Scientist: The target is a STAS domain-containing protein from Actinomycetes: MNTELTLDQTRSDDGALALAATGEIDLSNVGIFTAGLEAALRQTGDVLTVDLTEVNYLDSAAINALFLHADQIRIVANRLLNAILTLSGLADLVPVDIVGGSPT

The starting nanobody is: QVQLQESGGGLVQAGGSLRLSCAASGNTSNILATGWYRQAPGKEREFVASIRDGGIASYADSVKGRFTISRDNAKNTVYLQMNSLKPEDTAVYYCAVLRLLPDRPGALRLYWGQGTQVTVSS

Predicted complex (target, then binder):
Amino acid sequence: MNTELTLDQTRSDDGALALAATGEIDLSNVGIFTAGLEAALRQTGDVLTVDLTEVNYLDSAAINALFLHADQIRIVANRLLNAILTLSGLADLVPVDIVGGSPT
Amino acid sequence: QVQLQESGGGLVQAGGSLRLSCAASGNTSNILATGWYRQAPGKEREFVASIRDGGIASYADSVKGRFTISRDNAKNTVYLQMNSLKPEDTAVYYCAVLRLLPDRPGALRLYWGQGTQVTVSS
């Protein structure tokens, strides 16, 4: 059984593209996630926002997929992902915004 | 199965120092990173510092220059040296370990300690 994952592309008012994921990203579905990332990156000349606010788990394959595109993305995530993103070192290379953890 | 034992917390005056320890036991193979997080009353748990393979350390901006993370591989222990402590450093400090599970390709497990209280009085 593959882990559930859905992907959507959205655009903000200024035309900036975001890839929003819902569910969990692991080895069973990381191919789908990677394909969605690369498709979205081909459609934008700017940094892609990867919206993980509805994602509650990333395994090492998911983390590596994000590392591969570190200079082309920024991440928005929920508090459940904070430790994985900071301990993995991904947050050192990729801007990460934690929803609900904002200083405001 | 990783068990984490924090120690070294306590009460200290502003400007003082403490050293926290996180001793890992059980199945400690394939640990990718160990880090410290803290949670003050009424606030969210926040990143403090981490150390990864190769000895690469990262720090939150609020602690840079005051805190140092280090690892003793022989003891499976990670330390957080906290100098120039301020009242805003008051929190429960948690050790966390990110580990690759040997039984499932790619699977990561996050392990947490029970926490140790640090109280900095003015």

Where do they meet?

Colleague: On a largely helical face of the target, with both chains numbered sequentially, not by an antibody scheme. Binder A33, Y37, F47, L98, L110 and W112 cover target A83, I84, T86, L87 and S88. Binder R52 and S58 engage target D92, binder E44 pairs with target R79, and CDR3 runs along target Y57 to S60. These structures and binding effects are all computed and would need checking by experiment.

Scientist: With that design as the reference, what does G54N/A107G do to the nanobody?

Colleague: Predicted affinity is about the same. Binder position 54 in CDR2 has no lasting contact either way, and 107 in CDR3 only grazes target Y57 and D59, with or without its methyl group. Neither mutation is kept.

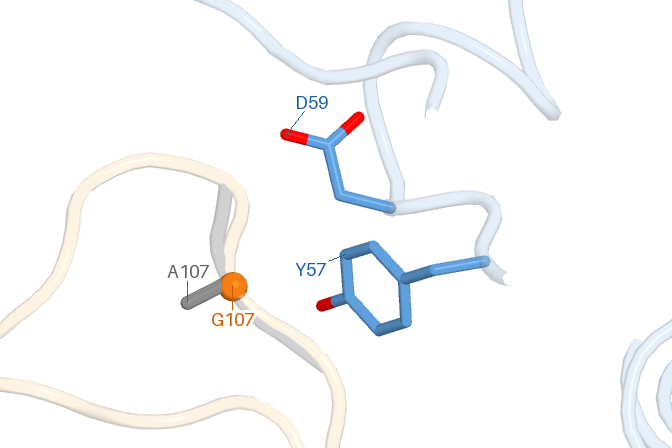
A107G beside target Y57 and D59, with the old side chain gray, the new one orange and target residues blue. Here and below, any dashes link polar atoms that lie close in one sampled model; the text follows the consensus of the predictions, so the two can differ.

Scientist: What about P105S/L110Y, both in CDR3?

Colleague: That variant has much lower predicted affinity, and no reliable binding pose emerges. Binder P105 only brushes target L27 and D59, while L110 rests on target A83. Losing proline could loosen the loop, or tyrosine could crowd the helix, but the effects cannot be separated.

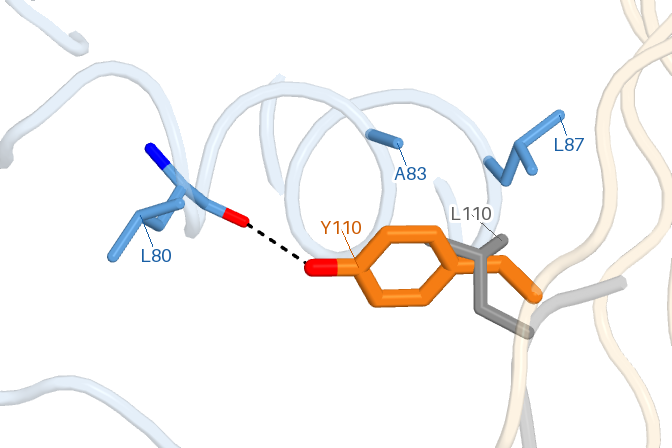
L110Y with target L80, A83 and L87.

Scientist: And G106R alone?

Colleague: Predicted affinity is much lower. The binder's backbone still hydrogen-bonds to target S60, and arginine adds packing against target L27, so the contacts don't explain the drop. A charged side chain may be a poor neighbor for that leucine.

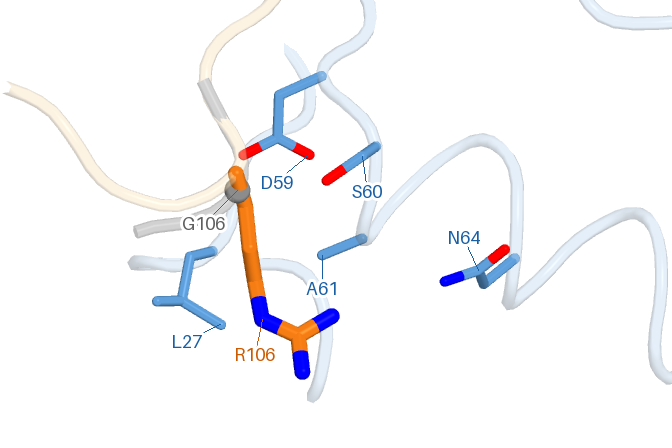
G106R near target L27, D59, S60, A61 and N64.

Scientist: How does L32K/A33G/G54N/A107G fare?

Colleague: It leaves predicted affinity essentially unchanged. In CDR1, K32 makes a new contact with target S88, but G33 gives up most of alanine's packing on target L87. N54 stays clear and G107 remains peripheral. CDR3 finds new contacts with target S60 and L27, while binder Y37, G106 and L108 each lose a hydrogen bond. Gains and losses may cancel, and the reference stays.

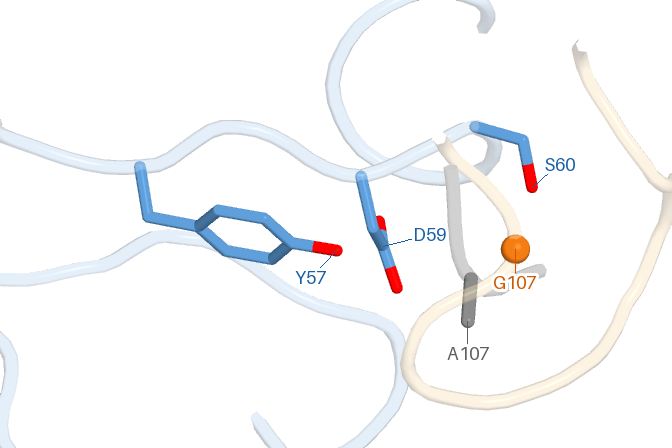
A107G with target Y57, D59 and S60.

Scientist: What happens with L100R/G106Y?

Colleague: Predicted affinity is higher, and this becomes the reference. Binder Y106 preserves the backbone hydrogen bonds to target S60 and lays its ring against target L27 and A61, nonpolar partners that suit an aromatic side chain. R100 loses leucine's faint touch on target S60. Tyrosine is the likelier contributor, though neither mutation is tested alone.

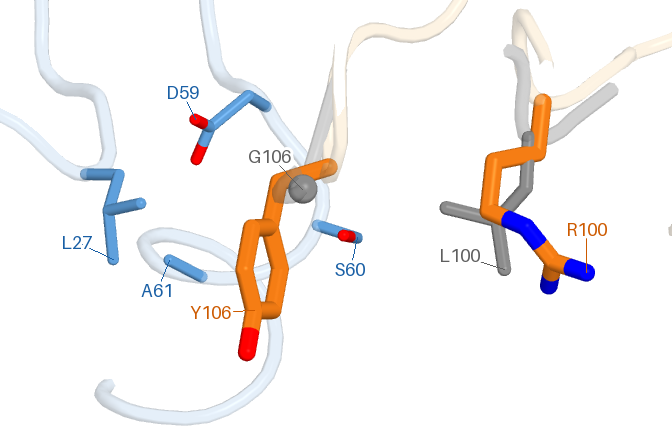
G106Y and L100R with target L27, D59, S60 and A61.

Scientist: Next, R52L/S58I/L98Y/A107I?

Colleague: The predicted affinity is far lower, with no dependable pose. In the reference, CDR2 residues R52 and S58 give target D92 a salt bridge and a hydrogen bond, which leucine and isoleucine cannot supply. The variant also enlarges binder L98, which lies against target I84 and L87, and the peripheral A107. Any of these could contribute.

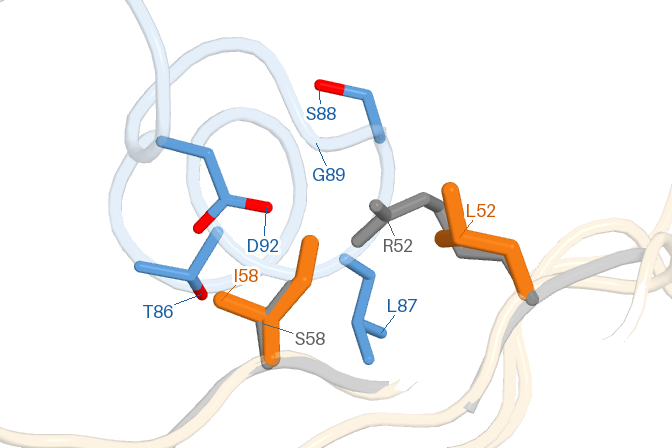
R52L and S58I, laid onto the earlier design's pose, with target T86, L87, S88, G89 and D92.

Scientist: What does A96V do at the base of CDR3?

Colleague: It gives higher predicted affinity and is carried forward. Alanine hardly reaches target L87, whereas valine packs against it, plausibly filling a small hydrophobic gap. The neighbors adjust too: binder Y37 switches a hydrogen bond from target T86 to N82 and stops packing on L87, and binder L98 gains contact with target S88.

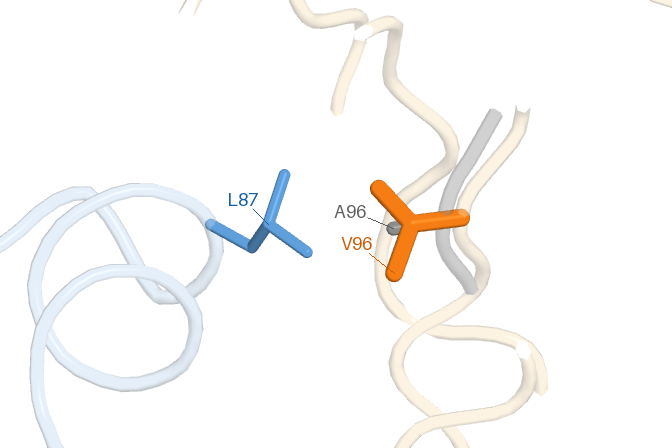
A96V next to target L87.

Scientist: And L108W?

Colleague: Here predicted affinity is much lower. Tryptophan retains leucine's backbone hydrogen bond to target Y57 and its packing on target D59 and S60, and extends to target I63, I84 and S88. Binder L98 loses its contact with that serine. The added contacts don't account for the result, though the large ring might fit this loop only under strain.

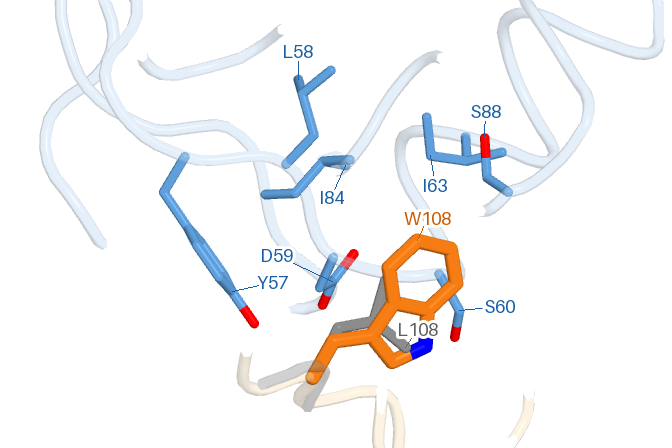
L108W among target Y57, L58, D59, S60, I63, I84 and S88.

Scientist: How about L32Y/A107G/L108W/R109A?

Colleague: This combination has higher predicted affinity and becomes the reference. Binder Y32 packs on target S88 and hydrogen-bonds to its backbone, where leucine made no lasting contact. W108 again reaches target I63 and S88, and L98 again loses that serine. This time, however, the tryptophan also packs on target Y57 and hydrogen-bonds to the backbone of target L58, without packing on I84. G107 still only grazes the target, and position 109 stays clear. Glycine's flexibility may let the ring settle differently, but no single mutation can take the credit.

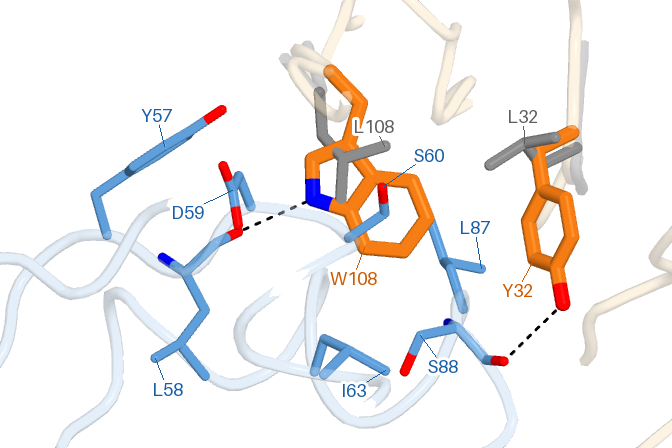
L108W and L32Y with target Y57, L58, I63, L87 and S88.

Scientist: Does A57L in the binder's CDR2 matter?

Colleague: Predicted affinity hardly moves. Neither alanine nor leucine holds a contact with the target, so the extra hydrophobic surface has no evident partner. Alanine stays.

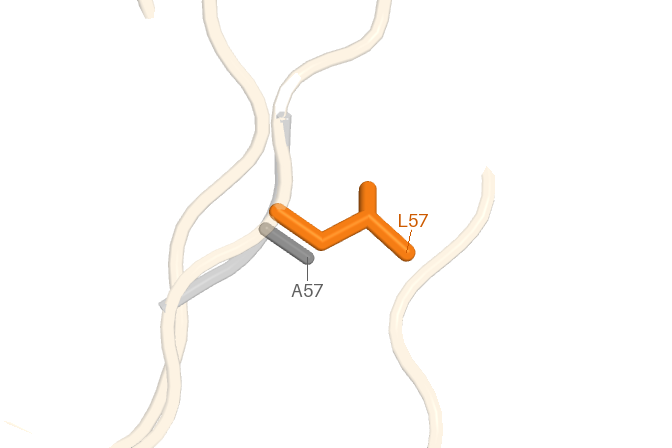
A57L, with no target residue close enough to be drawn.

Scientist: What about G107N?

Colleague: Much lower predicted affinity. Asparagine forms a hydrogen bond to target Y57, which glycine only brushes, but binder W108, L110 and W112 lose their packing on target S88, I84 and A83, respectively. This suggests that a side chain here shifts the following stretch of the binder away from the helix.

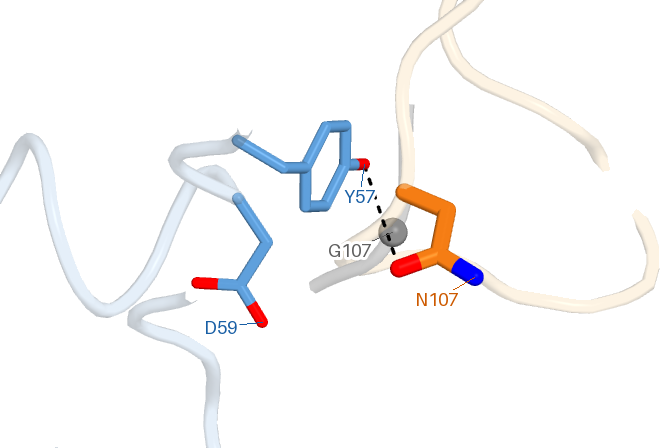
G107N beside target Y57 and D59.

Scientist: And P105R/W108L?

Colleague: Predicted affinity is lower. Binder R105 loses proline's light touch on target L27 and D59. Leucine at 108 gives up packing on target Y57, I63 and S88, along with the hydrogen bond to target L58, although binder L98 and Y106 pick up contacts with target S88 and S60. That fits tryptophan being useful in this setting, but removing proline may also cost something.

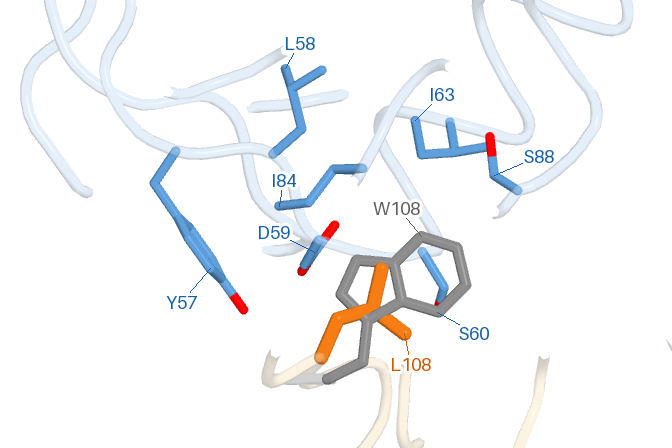
W108L with target Y57, L58, D59, S60, I63, I84 and S88.

Scientist: What does R52N do by itself?

Colleague: The predicted affinity comes out lower. Binder R52 lies against target G89 and forms a salt bridge with target D92, while the shorter, neutral asparagine keeps neither contact. Arginine's reach and charge both appear useful here.

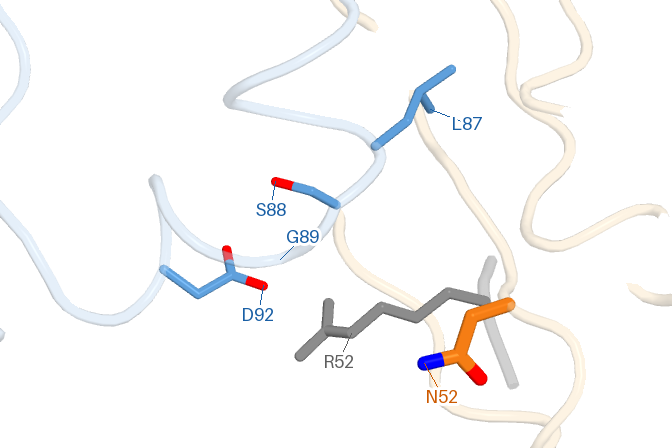
R52N near target L87, S88, G89 and D92.

Scientist: How does T34V/R100H/P105H/Y106S compare?

Colleague: Its predicted affinity is far lower. Binder S106 loses tyrosine's packing on target L27 and A61 and the backbone hydrogen bonds to target S60. V34 and H105 lose marginal contacts, and H100 just skims target S60, as arginine does in this reference. Binder W108 and L110 also shed some packing. Position 106 shows the largest local loss, but the cause may be shared.

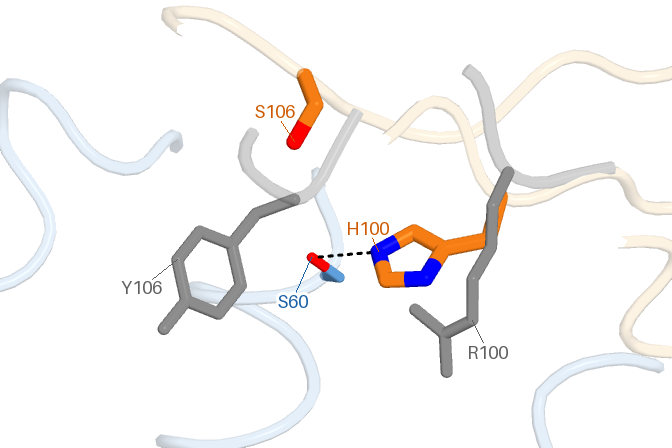
Y106S and R100H near target S60, with the old binder laid onto the new pose.

Scientist: And S50T in CDR2?

Colleague: There is no real change in predicted affinity. Threonine's extra methyl turns a glancing contact with target L87 into packing, and binder R104 gains a salt bridge to target D26. Why these bring no benefit is unclear from the contacts. The reference keeps serine.

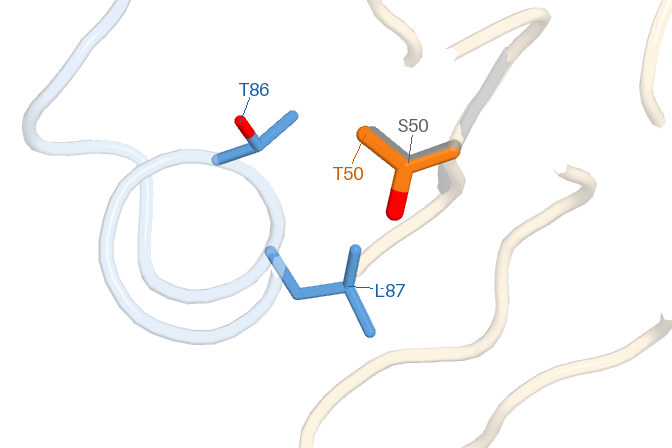
S50T with target T86 and L87.

Scientist: What happens with V96A/Y106R/G107S/W108L?

Colleague: Predicted affinity is much lower, and the binder cannot be placed with confidence. The variant shrinks the valine against target L87, replaces the ring on target L27 and A61, adds a side chain at 107 and removes the tryptophan spanning target Y57 to I63. Several supports change together, so their individual costs are unknown.

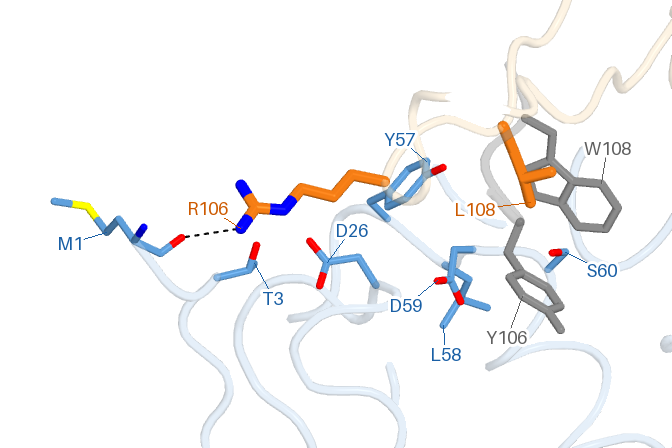
W108L and Y106R with target residues including D26, Y57, L58, D59 and S60.

Scientist: What about L98M/G107T?

Colleague: This pair has lower predicted affinity. Binder M98 reaches target I84 and S88 as well as L87, and T107 barely meets target Y57. Meanwhile binder Y37 loses packing on target A83, and W108 loses its packing on target Y57 and its hydrogen bond to target L58. As with asparagine, a side chain at 107 may unsettle the tryptophan, though methionine could also be responsible.

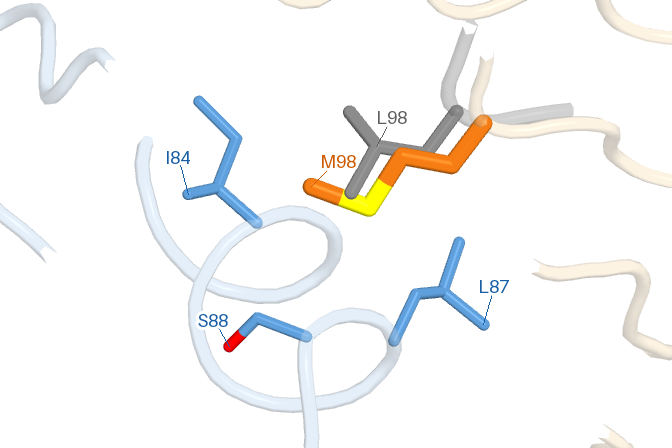
L98M with target I84, L87 and S88.

Scientist: And R52P/S58Y/G107R/L110T?

Colleague: Far lower predicted affinity, with no trustworthy pose. Both of the binder's partners for target D92 are replaced, glycine 107 becomes bulky, and the leucine covering target A83 and I84 becomes smaller and more polar. Proline might also distort CDR2. Without a pose, these remain guesses.

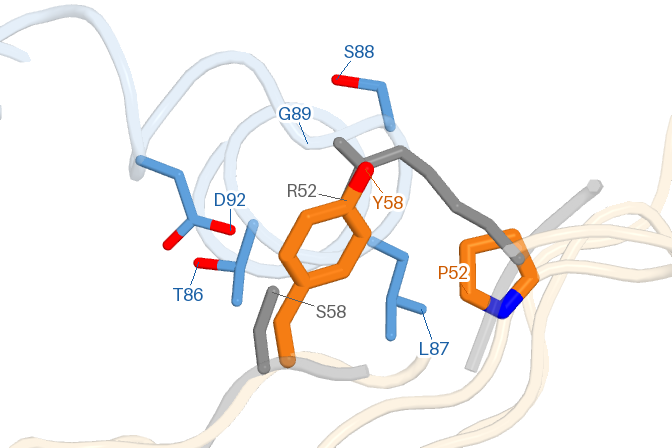
S58Y and R52P with target T86, L87, S88, G89 and D92.

Scientist: How does G35Y/Y106H/W108I/L110Y do?

Colleague: Predicted affinity is again much lower, and the pose is uncertain. Tyrosines replace binder G35, which just reaches target L87, and L110, which sits on target A83 and I84, so crowding is plausible. The aromatic residues at 106 and 108, which grip the region around target S60, also become smaller. No one mutation can be singled out.

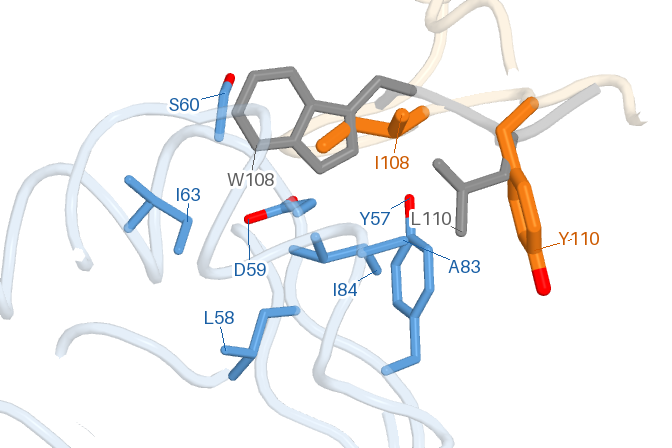
W108I and L110Y, laid onto the earlier design's pose, with target Y57, S60, I63, A83 and I84.

Scientist: Which design is best overall?

Colleague: The one carrying L32Y/A96V/L100R/G106Y/A107G/L108W/R109A, with a confidently modelled interface and much higher predicted affinity than the start: QVQLQESGGGLVQAGGSLRLSCAASGNTSNIYATGWYRQAPGKEREFVASIRDGGIASYADSVKGRFTISRDNAKNTVYLQMNSLKPEDTAVYYCVVLRRLPDRPYGWALYWGQGTQVTVSS

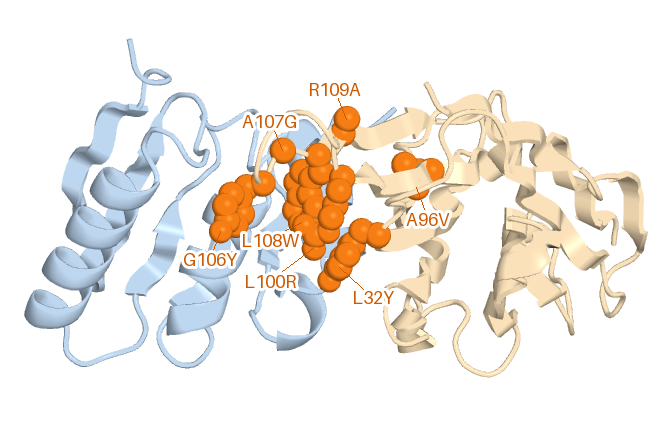
The whole final complex, with the target pale blue, the binder pale orange and the side chains that differ from the start as orange spheres.

Scientist: So what does this target want from a binder?

Colleague: The predictions favor modestly sized hydrophobic side chains around target L87, supplied by binder A33, V96 and L98, with valine at 96 supported by a single mutation. Binder L110, W112, Y37 and F47 cover the neighboring stretch, target N82 to T86. Target D92 favors a long, positive partner at binder 52, accompanied by the hydrogen bond from binder S58.

Near target S60, the favored CDR3 combines backbone hydrogen bonds with Y106 against target L27 and A61, and W108 against target Y57 and I63. That tryptophan is favored only in company, in a design that also has G107, A109 and Y32, the last bonding to the backbone of target S88.

The predictions argue against arginine at binder 106, removing the charge at 52, and adding a side chain at 107 beside the tryptophan. Variants replacing binder P105 or L110 also fare poorly, though always with other mutations present. Above all, avoid judging a side chain by its new contacts alone, since it can gain one while its neighbors lose theirs.